# Fitting a nanobody to a single-stranded DNA-binding protein

A greasy patch ringed by charges poses a double problem: a binder has to cover the hydrocarbon without stranding the polar groups around it. This site on the single-stranded DNA-binding protein from Pseudomonadota is such a surface, with leucine, methionine, valine and isoleucine along a helix and a strand, and lysine, arginine and glutamate nearby.

The target sequence is: MDRASFELIGNVGKLEIKPTNSGRQVAIISLATSERWKTEDGEKHERTYWHRVAVFAPAKVALIASMVQQGTRLRLVGQIRPGSWEDERGQTRYTVEFVISGVGEVEILARGKPKADAERAADKANASGSTGSARRTPA

The starting nanobody is: EVQLVESGGGLVQPGGSLRLSCAASGGTSSNYVMGWFRQAPGKEREFVAAILLSDGSPAYADSVKGRFTISADNSKNTAYLQMNSLKPEDTAVYYCAKFVYWNATDWGQGTLVTVSS

Computed backbone of the complex, before any changes:
Amino acid sequence: MDRASFELIGNVGKLEIKPTNSGRQVAIISLATSERWKTEDGEKHERTYWHRVAVFAPAKVALIASMVQQGTRLRLVGQIRPGSWEDERGQTRYTVEFVISGVGEVEILARGKPKADAERAADKANASGSTGSARRTPA
Amino acid sequence: EVQLVESGGGLVQPGGSLRLSCAASGGTSSNYVMGWFRQAPGKEREFVAAILLSDGSPAYADSVKGRFTISADNSKNTAYLQMNSLKPEDTAVYYCAKFVYWNATDWGQGTLVTVSS
Repeated sequence: MDRASFELIGNVGKLEIKPTNSGRQVAIISLATSERWKTEDGEKHERTYWHRVAVFAPAKVALIASMVQQGTRLRLVGQIRPGSWEDERGQTRYTVEFVISGVGEVEILARGKPKADAERAADKANASGSTGSARRTPA
Repeated sequence: EVQLVESGGGLVQPGGSLRLSCAASGGTSSNYVMGWFRQAPGKEREFVAAILLSDGSPAYADSVKGRFTISADNSKNTAYLQMNSLKPEDTAVYYCAKFVYWNATDWGQGTLVTVSS
């Protein structure tokens, strides 16, 4: 049996509820996942990836719209759907879509304190990119 | 293997109140959602309210927010929908459902709510 599936476990960044051409709604979820590792000298590193997931099943869309917010931790299982389109210069551009329909799975793992997690990640990224003015002499 | 029984429907005047109950038997997962949907004659089933059983977090459709309150008693495996300030457009058959991974397992038989003068 053929299969092209994804599983994502991460935290919601942005949630949009949009109409489709059929008049039904789609939920668009931006989900952050992180990789963590140590170098041989013990230094800890982290990299965050953002994933866009489209949810089409009407009951799932309604539950997402009502129960999911920034920072909610989700497990999402669905289908990988490659696509393509032609740009203004006639070049083919390739896409990969993550889609949840009637057979996919959604699970809330934690409601948590979503702003604190997102702010902590943003603060860490800013701190590593801007070091000058943050290092003030104490006196 | 999960059975759902709705109760509490009836005839009520506009502005009145009703409390619906949904008792579930079977099932042991604490990480699932119980929810209420309703269907008026000739219309599609629409979402009303849901509750995440692990932490009691509620969710509501815009049309009922501020008027309806969902709650759960995990010791009795029961969800409740308190419906206040009822309007004629709330007239429908109300169904409860249990969602595992946000896929409905079974629907109840429904309980009729009629809001009429």

All structures and outcomes here are computed predictions, not assay measurements. Residues are numbered sequentially along each chain, not by an antibody scheme. Each candidate makes substitutions in the best nanobody so far, called the reference, and is compared with it.

## 1. Pro58Lys

Pro58, in the binder's CDR2 loop, has no consistent contact with the target. In the Pro58Lys variant, predicted recognition of the target is poorer. No reliable pose emerges, so contacts cannot explain the loss, though proline's rigid ring may help shape the loop.

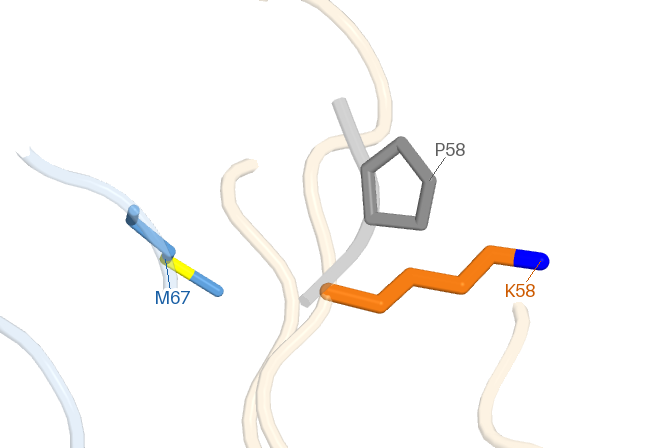
Pro58Lys, with the old side chain in gray, the new one in orange and target Met67 in blue. Throughout, dashed lines are the polar contacts of just the one model drawn; the text counts only contacts that most of the models share.

## 2. Trp102Tyr

Trp102, in CDR3, rests against target Lys60 and Leu63. Relative to the reference, Trp102Tyr is predicted to bind far worse. The complex becomes uncertain, suggesting that the starting interface depends on the larger indole ring.

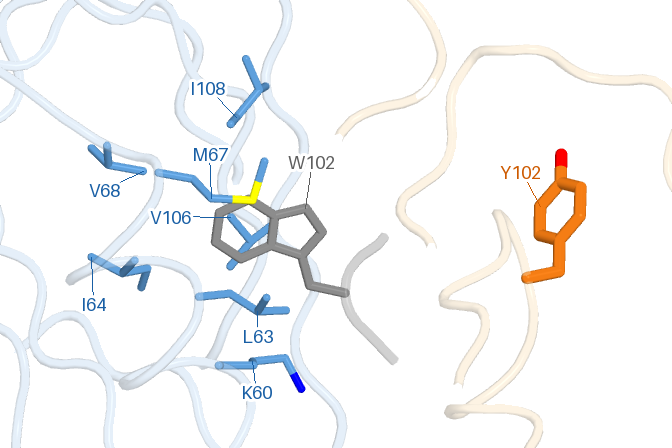
Trp102Tyr laid onto the reference pose, near target Lys60, Leu63 and Val106.

## 3. Val33Leu/Val100Lys/Trp102Tyr

Val33 in CDR1 touches target Met67, Val100 in CDR3 has no lasting partner, and Trp102 meets target Lys60 and Leu63. Modelled binding after these substitutions is greatly reduced, with no dependable pose. Trp102Tyr alone does similar damage, so the other two cannot be judged.

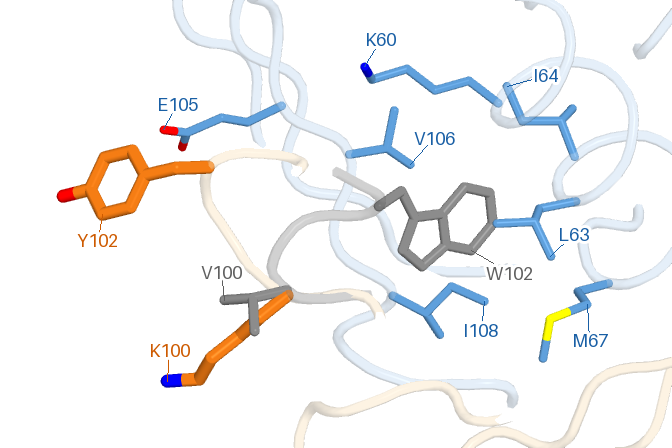
Trp102Tyr and Val100Lys laid onto the reference pose, near target Lys60, Leu63 and Glu105.

## 4. Asp55Val/Ser57Arg/Tyr101Asn

In CDR2, Asp55 grazes target Arg111 and Ser57 hydrogen-bonds to it, while Tyr101 in CDR3 lies against target Glu105. In this variant, predicted recognition is far better, and it becomes the reference.

The pose shifts. Val55 still only grazes target Arg111, but Arg57 lies along target Met67 and hydrogen-bonds to the backbone of target Ser66. Asn101 hydrogen-bonds to target Glu105 and pairs backbone to backbone with target Val106. Elsewhere, binder Leu52 trades target Arg111 for Met67, the backbone of binder Pro58 bonds to target Ser66, and binder Phe47 replaces Phe37 against target Ala59. Hydrogen bonds to both helix and strand plausibly secure the new pose, but no single substitution can take the credit.

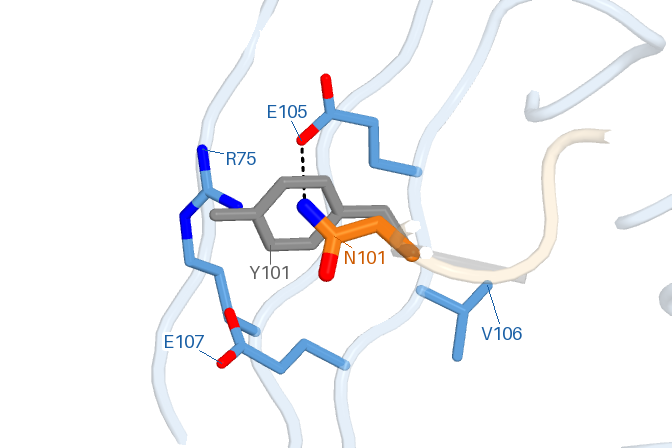
Tyr101Asn beside target Arg75, Glu105, Val106 and Glu107.

## 5. Leu52Glu/Phe99Asp/Asn103Asp

Leu52 in CDR2 covers target Met67. In CDR3, Phe99 brushes target Ala59, and Asn103 hydrogen-bonds to target Lys60 and the Gly104 backbone. Relative to the reference, this candidate is expected to bind far worse, and it cannot be placed with confidence. Three new carboxylates are probably costly to strip of water, and aspartate lacks asparagine's hydrogen-bond donor.

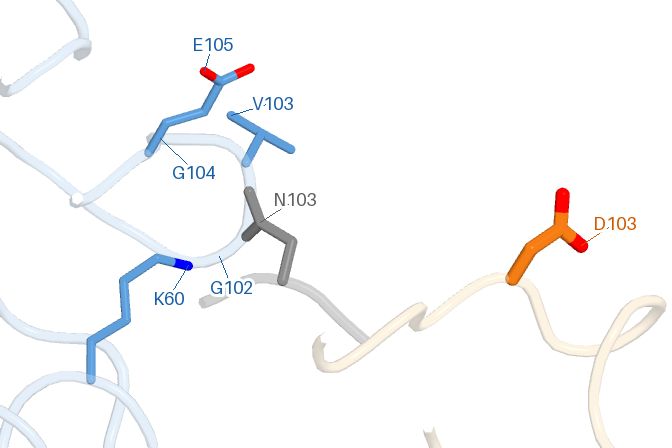
Asn103Asp laid onto the reference pose, near target Lys60, Gly104 and Glu105.

## 6. Val33Ile

In the shifted pose, Val33 of CDR1 only just reaches target Leu63. Predicted binding after Val33Ile is improved, and the substitution is carried forward. Ile33 now presses against that leucine, so its extra carbon probably closes a small gap while keeping valine's branched shape.

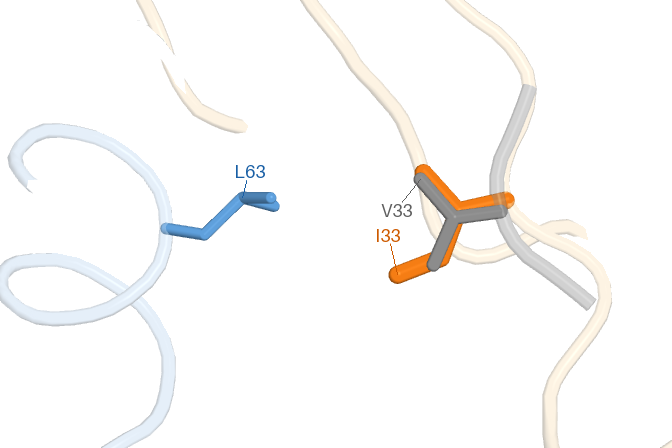
Val33Ile beside target Leu63.

## 7. Arg57Ile

Arg57 bonds to the backbone of target Ser66 and lies on target Met67, close to the like charge of target Arg111. In the Arg57Ile variant, computed recognition is poorer. Isoleucine keeps the methionine contact but loses the hydrogen bond, which may outweigh any relief from repulsion.

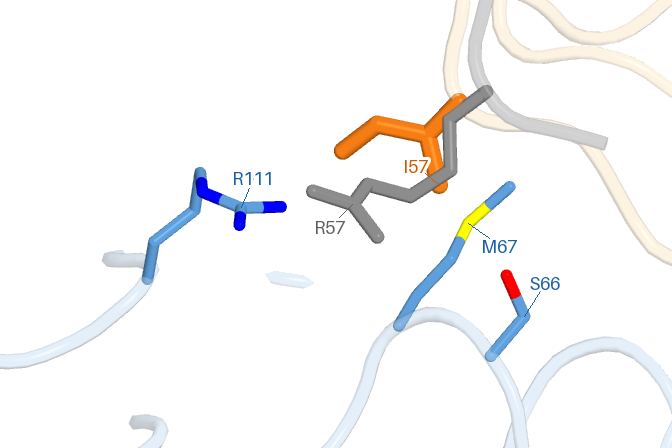
Arg57Ile beside target Ser66, Met67 and Arg111.

## 8. Arg57Ser

The same arginine, spanning target Ser66 and Met67, reverts to the starting serine. Relative to the reference, Arg57Ser is predicted to bind far worse. Serine still touches target Met67 but seems too short to reach the backbone, which supports a role for Arg57 in the gain of candidate 4.

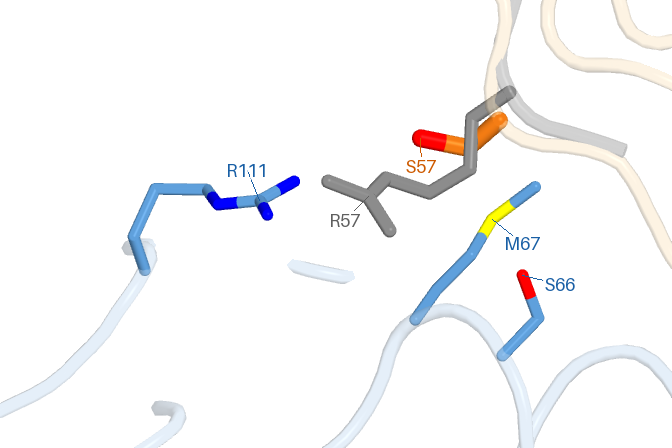
Arg57Ser beside target Ser66, Met67 and Arg111.

## 9. Asn101Met

Asn101 in CDR3 sits against target Glu105 and shares a backbone hydrogen bond with target Val106. Modelled binding after Asn101Met is sharply reduced, and no trustworthy pose remains. Methionine has no side-chain donor to offer the glutamate, a likely mismatch.

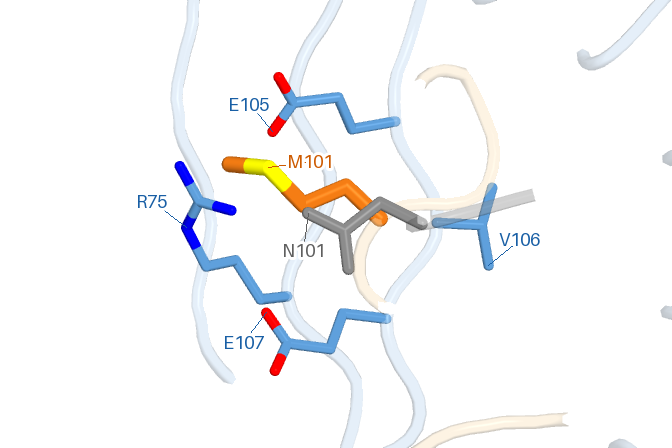
Asn101Met beside target Arg75, Glu105, Val106 and Glu107.

## 10. Ala59Leu

The binder's Ala59, in CDR2, nestles against Ala62 and Leu63 of the target helix. In the Ala59Leu variant, predicted recognition is far poorer. The pose is unresolved, but a space that suits a methyl group may well be too tight for leucine.

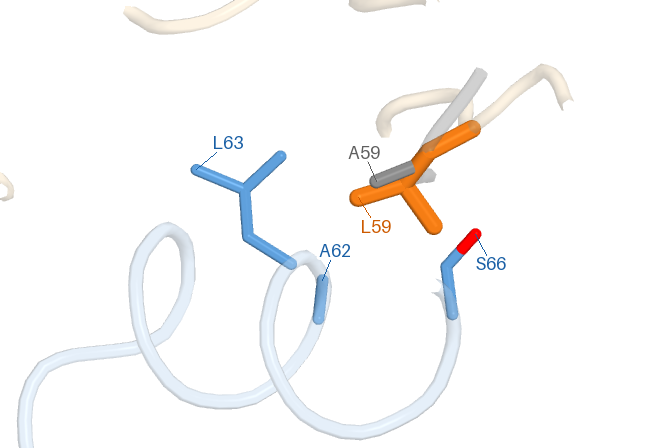
Binder Ala59Leu beside target Ala62, Leu63 and Ser66.

## 11. Arg57Tyr

An aromatic ring replaces the arginine that contacts target Ser66 and Met67. Relative to the reference, Arg57Tyr is expected to bind far worse. Tyrosine keeps the methionine contact without the backbone hydrogen bond, again suggesting that packing alone is not enough here.

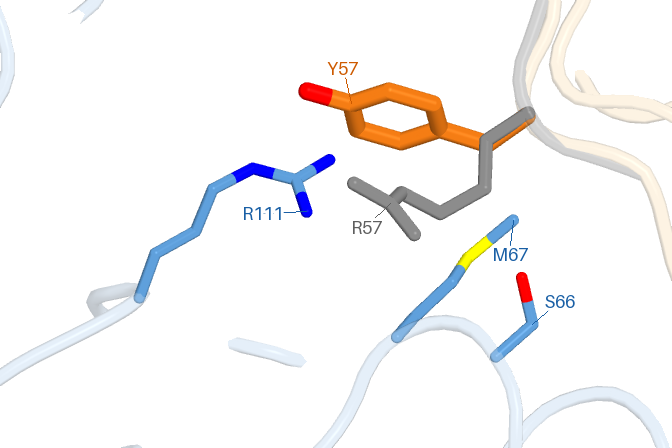
Arg57Tyr, with the old binder laid onto the new pose, near target Ser66, Met67 and Arg111.

## 12. Asn101Arg

Asn101, which meets target Glu105 and Val106, gives way to a long, positive side chain. Predicted binding after Asn101Arg is about unchanged, and the reference keeps asparagine.

Arg101 preserves the backbone bond, forms a salt bridge with target Glu105 and touches target Glu107, but nearby target Arg75 may cancel the benefit. Taken with the methionine result, this suggests that a polar partner for the glutamate matters more than size.

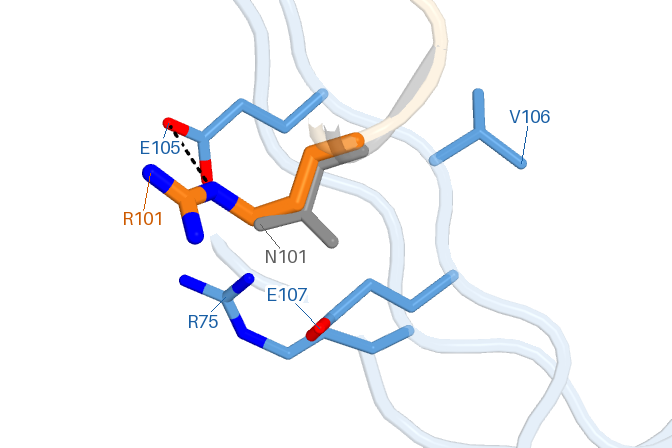
Asn101Arg beside target Arg75, Glu105, Val106 and Glu107.

## 13. Ile33Thr/Ala59Lys/Phe99Tyr

Binder Ile33 touches target Leu63, binder Ala59 meets target Ala62 and Leu63, and binder Phe99 skims target Ala59. In this variant, computed recognition is far poorer, with no convincing pose. All three substitutions bring polar groups toward a nonpolar helix face, and lysine may also crowd it, but their effects cannot be separated.

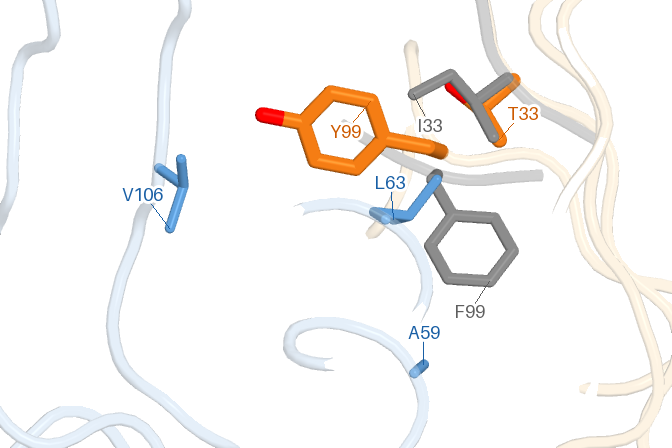
Phe99Tyr and Ile33Thr laid onto the reference pose, near target Ala59, Leu63 and Val106.

## 14. Trp102Tyr

Trp102 now contacts target Lys60, Leu63, Ile64, Val106 and Ile108, and its backbone hydrogen-bonds to that lysine. Relative to the reference, Trp102Tyr is predicted to bind better, and this candidate becomes the new reference.

Tyr102 settles among target Leu63, Ile64, Met67 and Val106. Binder Phe99 takes over from Ile33 on target Leu63, binder Phe37 regains target Ala59, and binder Asn101 reaches target Glu107. The same substitution is very damaging in candidate 2, so context matters: in the shifted pose, a smaller ring may let its neighbours move closer.

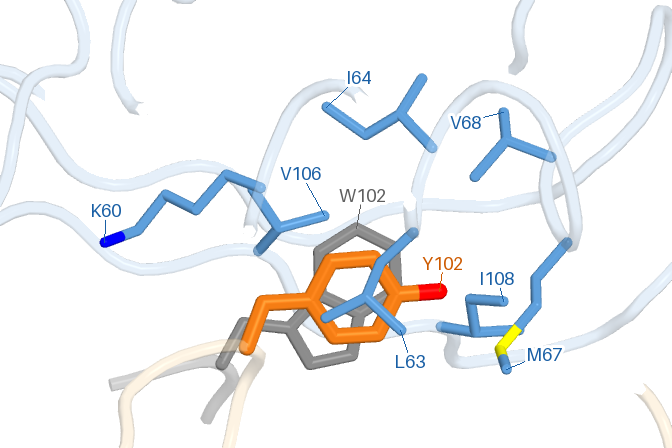
Trp102Tyr among target Lys60, Leu63, Ile64, Met67, Val106 and Ile108.

## 15. Ala59Leu

With Tyr102 in place, binder Ala59 still sits against target Ala62 and Leu63. Modelled binding after Ala59Leu is greatly reduced. Once more no reliable pose forms, consistent with a lasting shortage of room.

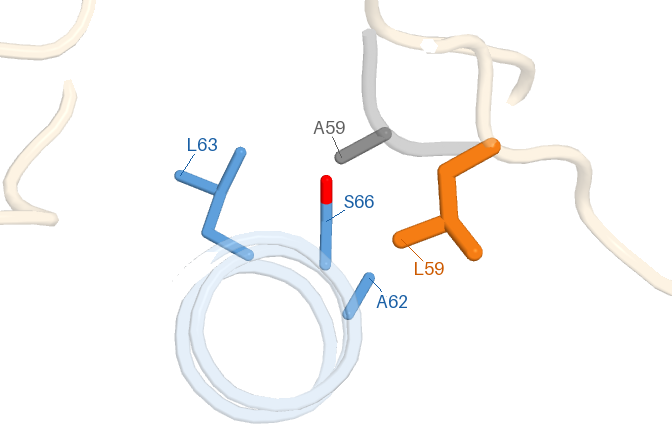
Binder Ala59Leu beside target Ala62, Leu63 and Ser66.

## 16. Arg57Tyr

In the current reference, Arg57 lies on target Met67 near target Arg111, without its earlier bond to target Ser66. In the Arg57Tyr variant, predicted recognition is far poorer, and the pose is uncertain. That hydrogen bond therefore seems not to be arginine's whole advantage, and its flexible reach may count too.

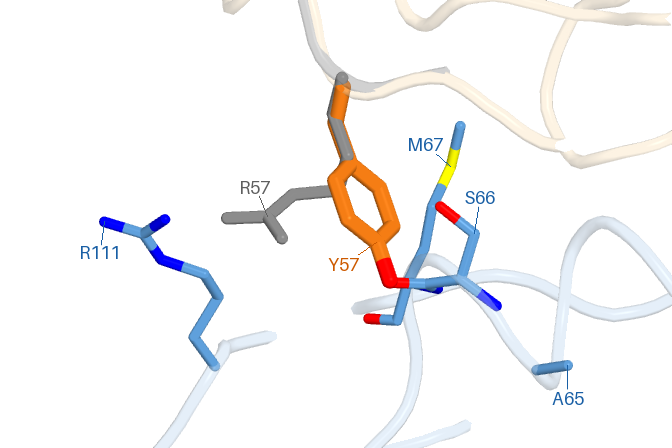
Arg57Tyr laid onto the reference pose, near target Ala65, Ser66, Met67 and Arg111.

## 17. Arg57Ser

Serine replaces the long Arg57 side chain that covers target Met67. Relative to the reference, Arg57Ser is expected to bind far worse. Ser57 only grazes target Met67 and Arg111. Binder Tyr102 gains target Ile108, but framework Asp62 loses its hydrogen bond to target Gln25. Reduced cover of the methionine probably loosens this side of the interface.

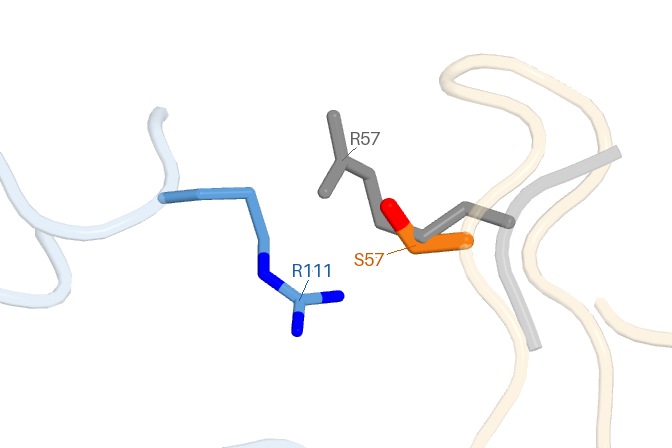
Arg57Ser, with the old binder laid onto the new pose, near target Arg111.

## What this target wants

The best design is candidate 14, which carries Val33Ile/Asp55Val/Ser57Arg/Tyr101Asn/Trp102Tyr. Its interface is modelled with confidence, and it is predicted to bind far better than the start.

Its sequence is: EVQLVESGGGLVQPGGSLRLSCAASGGTSSNYIMGWFRQAPGKEREFVAAILLSVGRPAYADSVKGRFTISADNSKNTAYLQMNSLKPEDTAVYYCAKFVNYNATDWGQGTLVTVSS

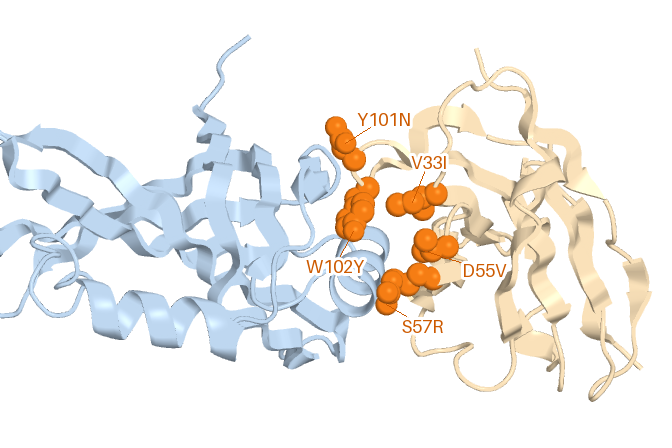
The final complex, with the target in pale blue, the binder in pale orange and side chains that differ from the start as orange spheres.

The predictions favor a largely nonpolar center. Binder Tyr102 spans the target's helix and strand, Phe99 covers target Leu63, Ile33 meets target Met67, and framework Phe37 and Phe47 rest on target Ala59. Tyrosine is preferred at position 102 only with the other substitutions present, while the starting design favors tryptophan.

At the edges, they favor arginine at binder position 57, lying over target Met67, and a polar partner for target Glu105 at position 101, either asparagine or arginine. Hydrogen bonds complete the rim, from the backbones of binder Pro58 and Asn101 to target Ser66 and Val106, and from binder Asn103 to target Lys60 and Gly104.

In the binder, the predictions argue against bulk in place of Ala59, lysine at 58, methionine at 101, and isoleucine, serine or tyrosine at 57. They also disfavor bringing several charged or polar groups at once against the target's hydrophobic helix face.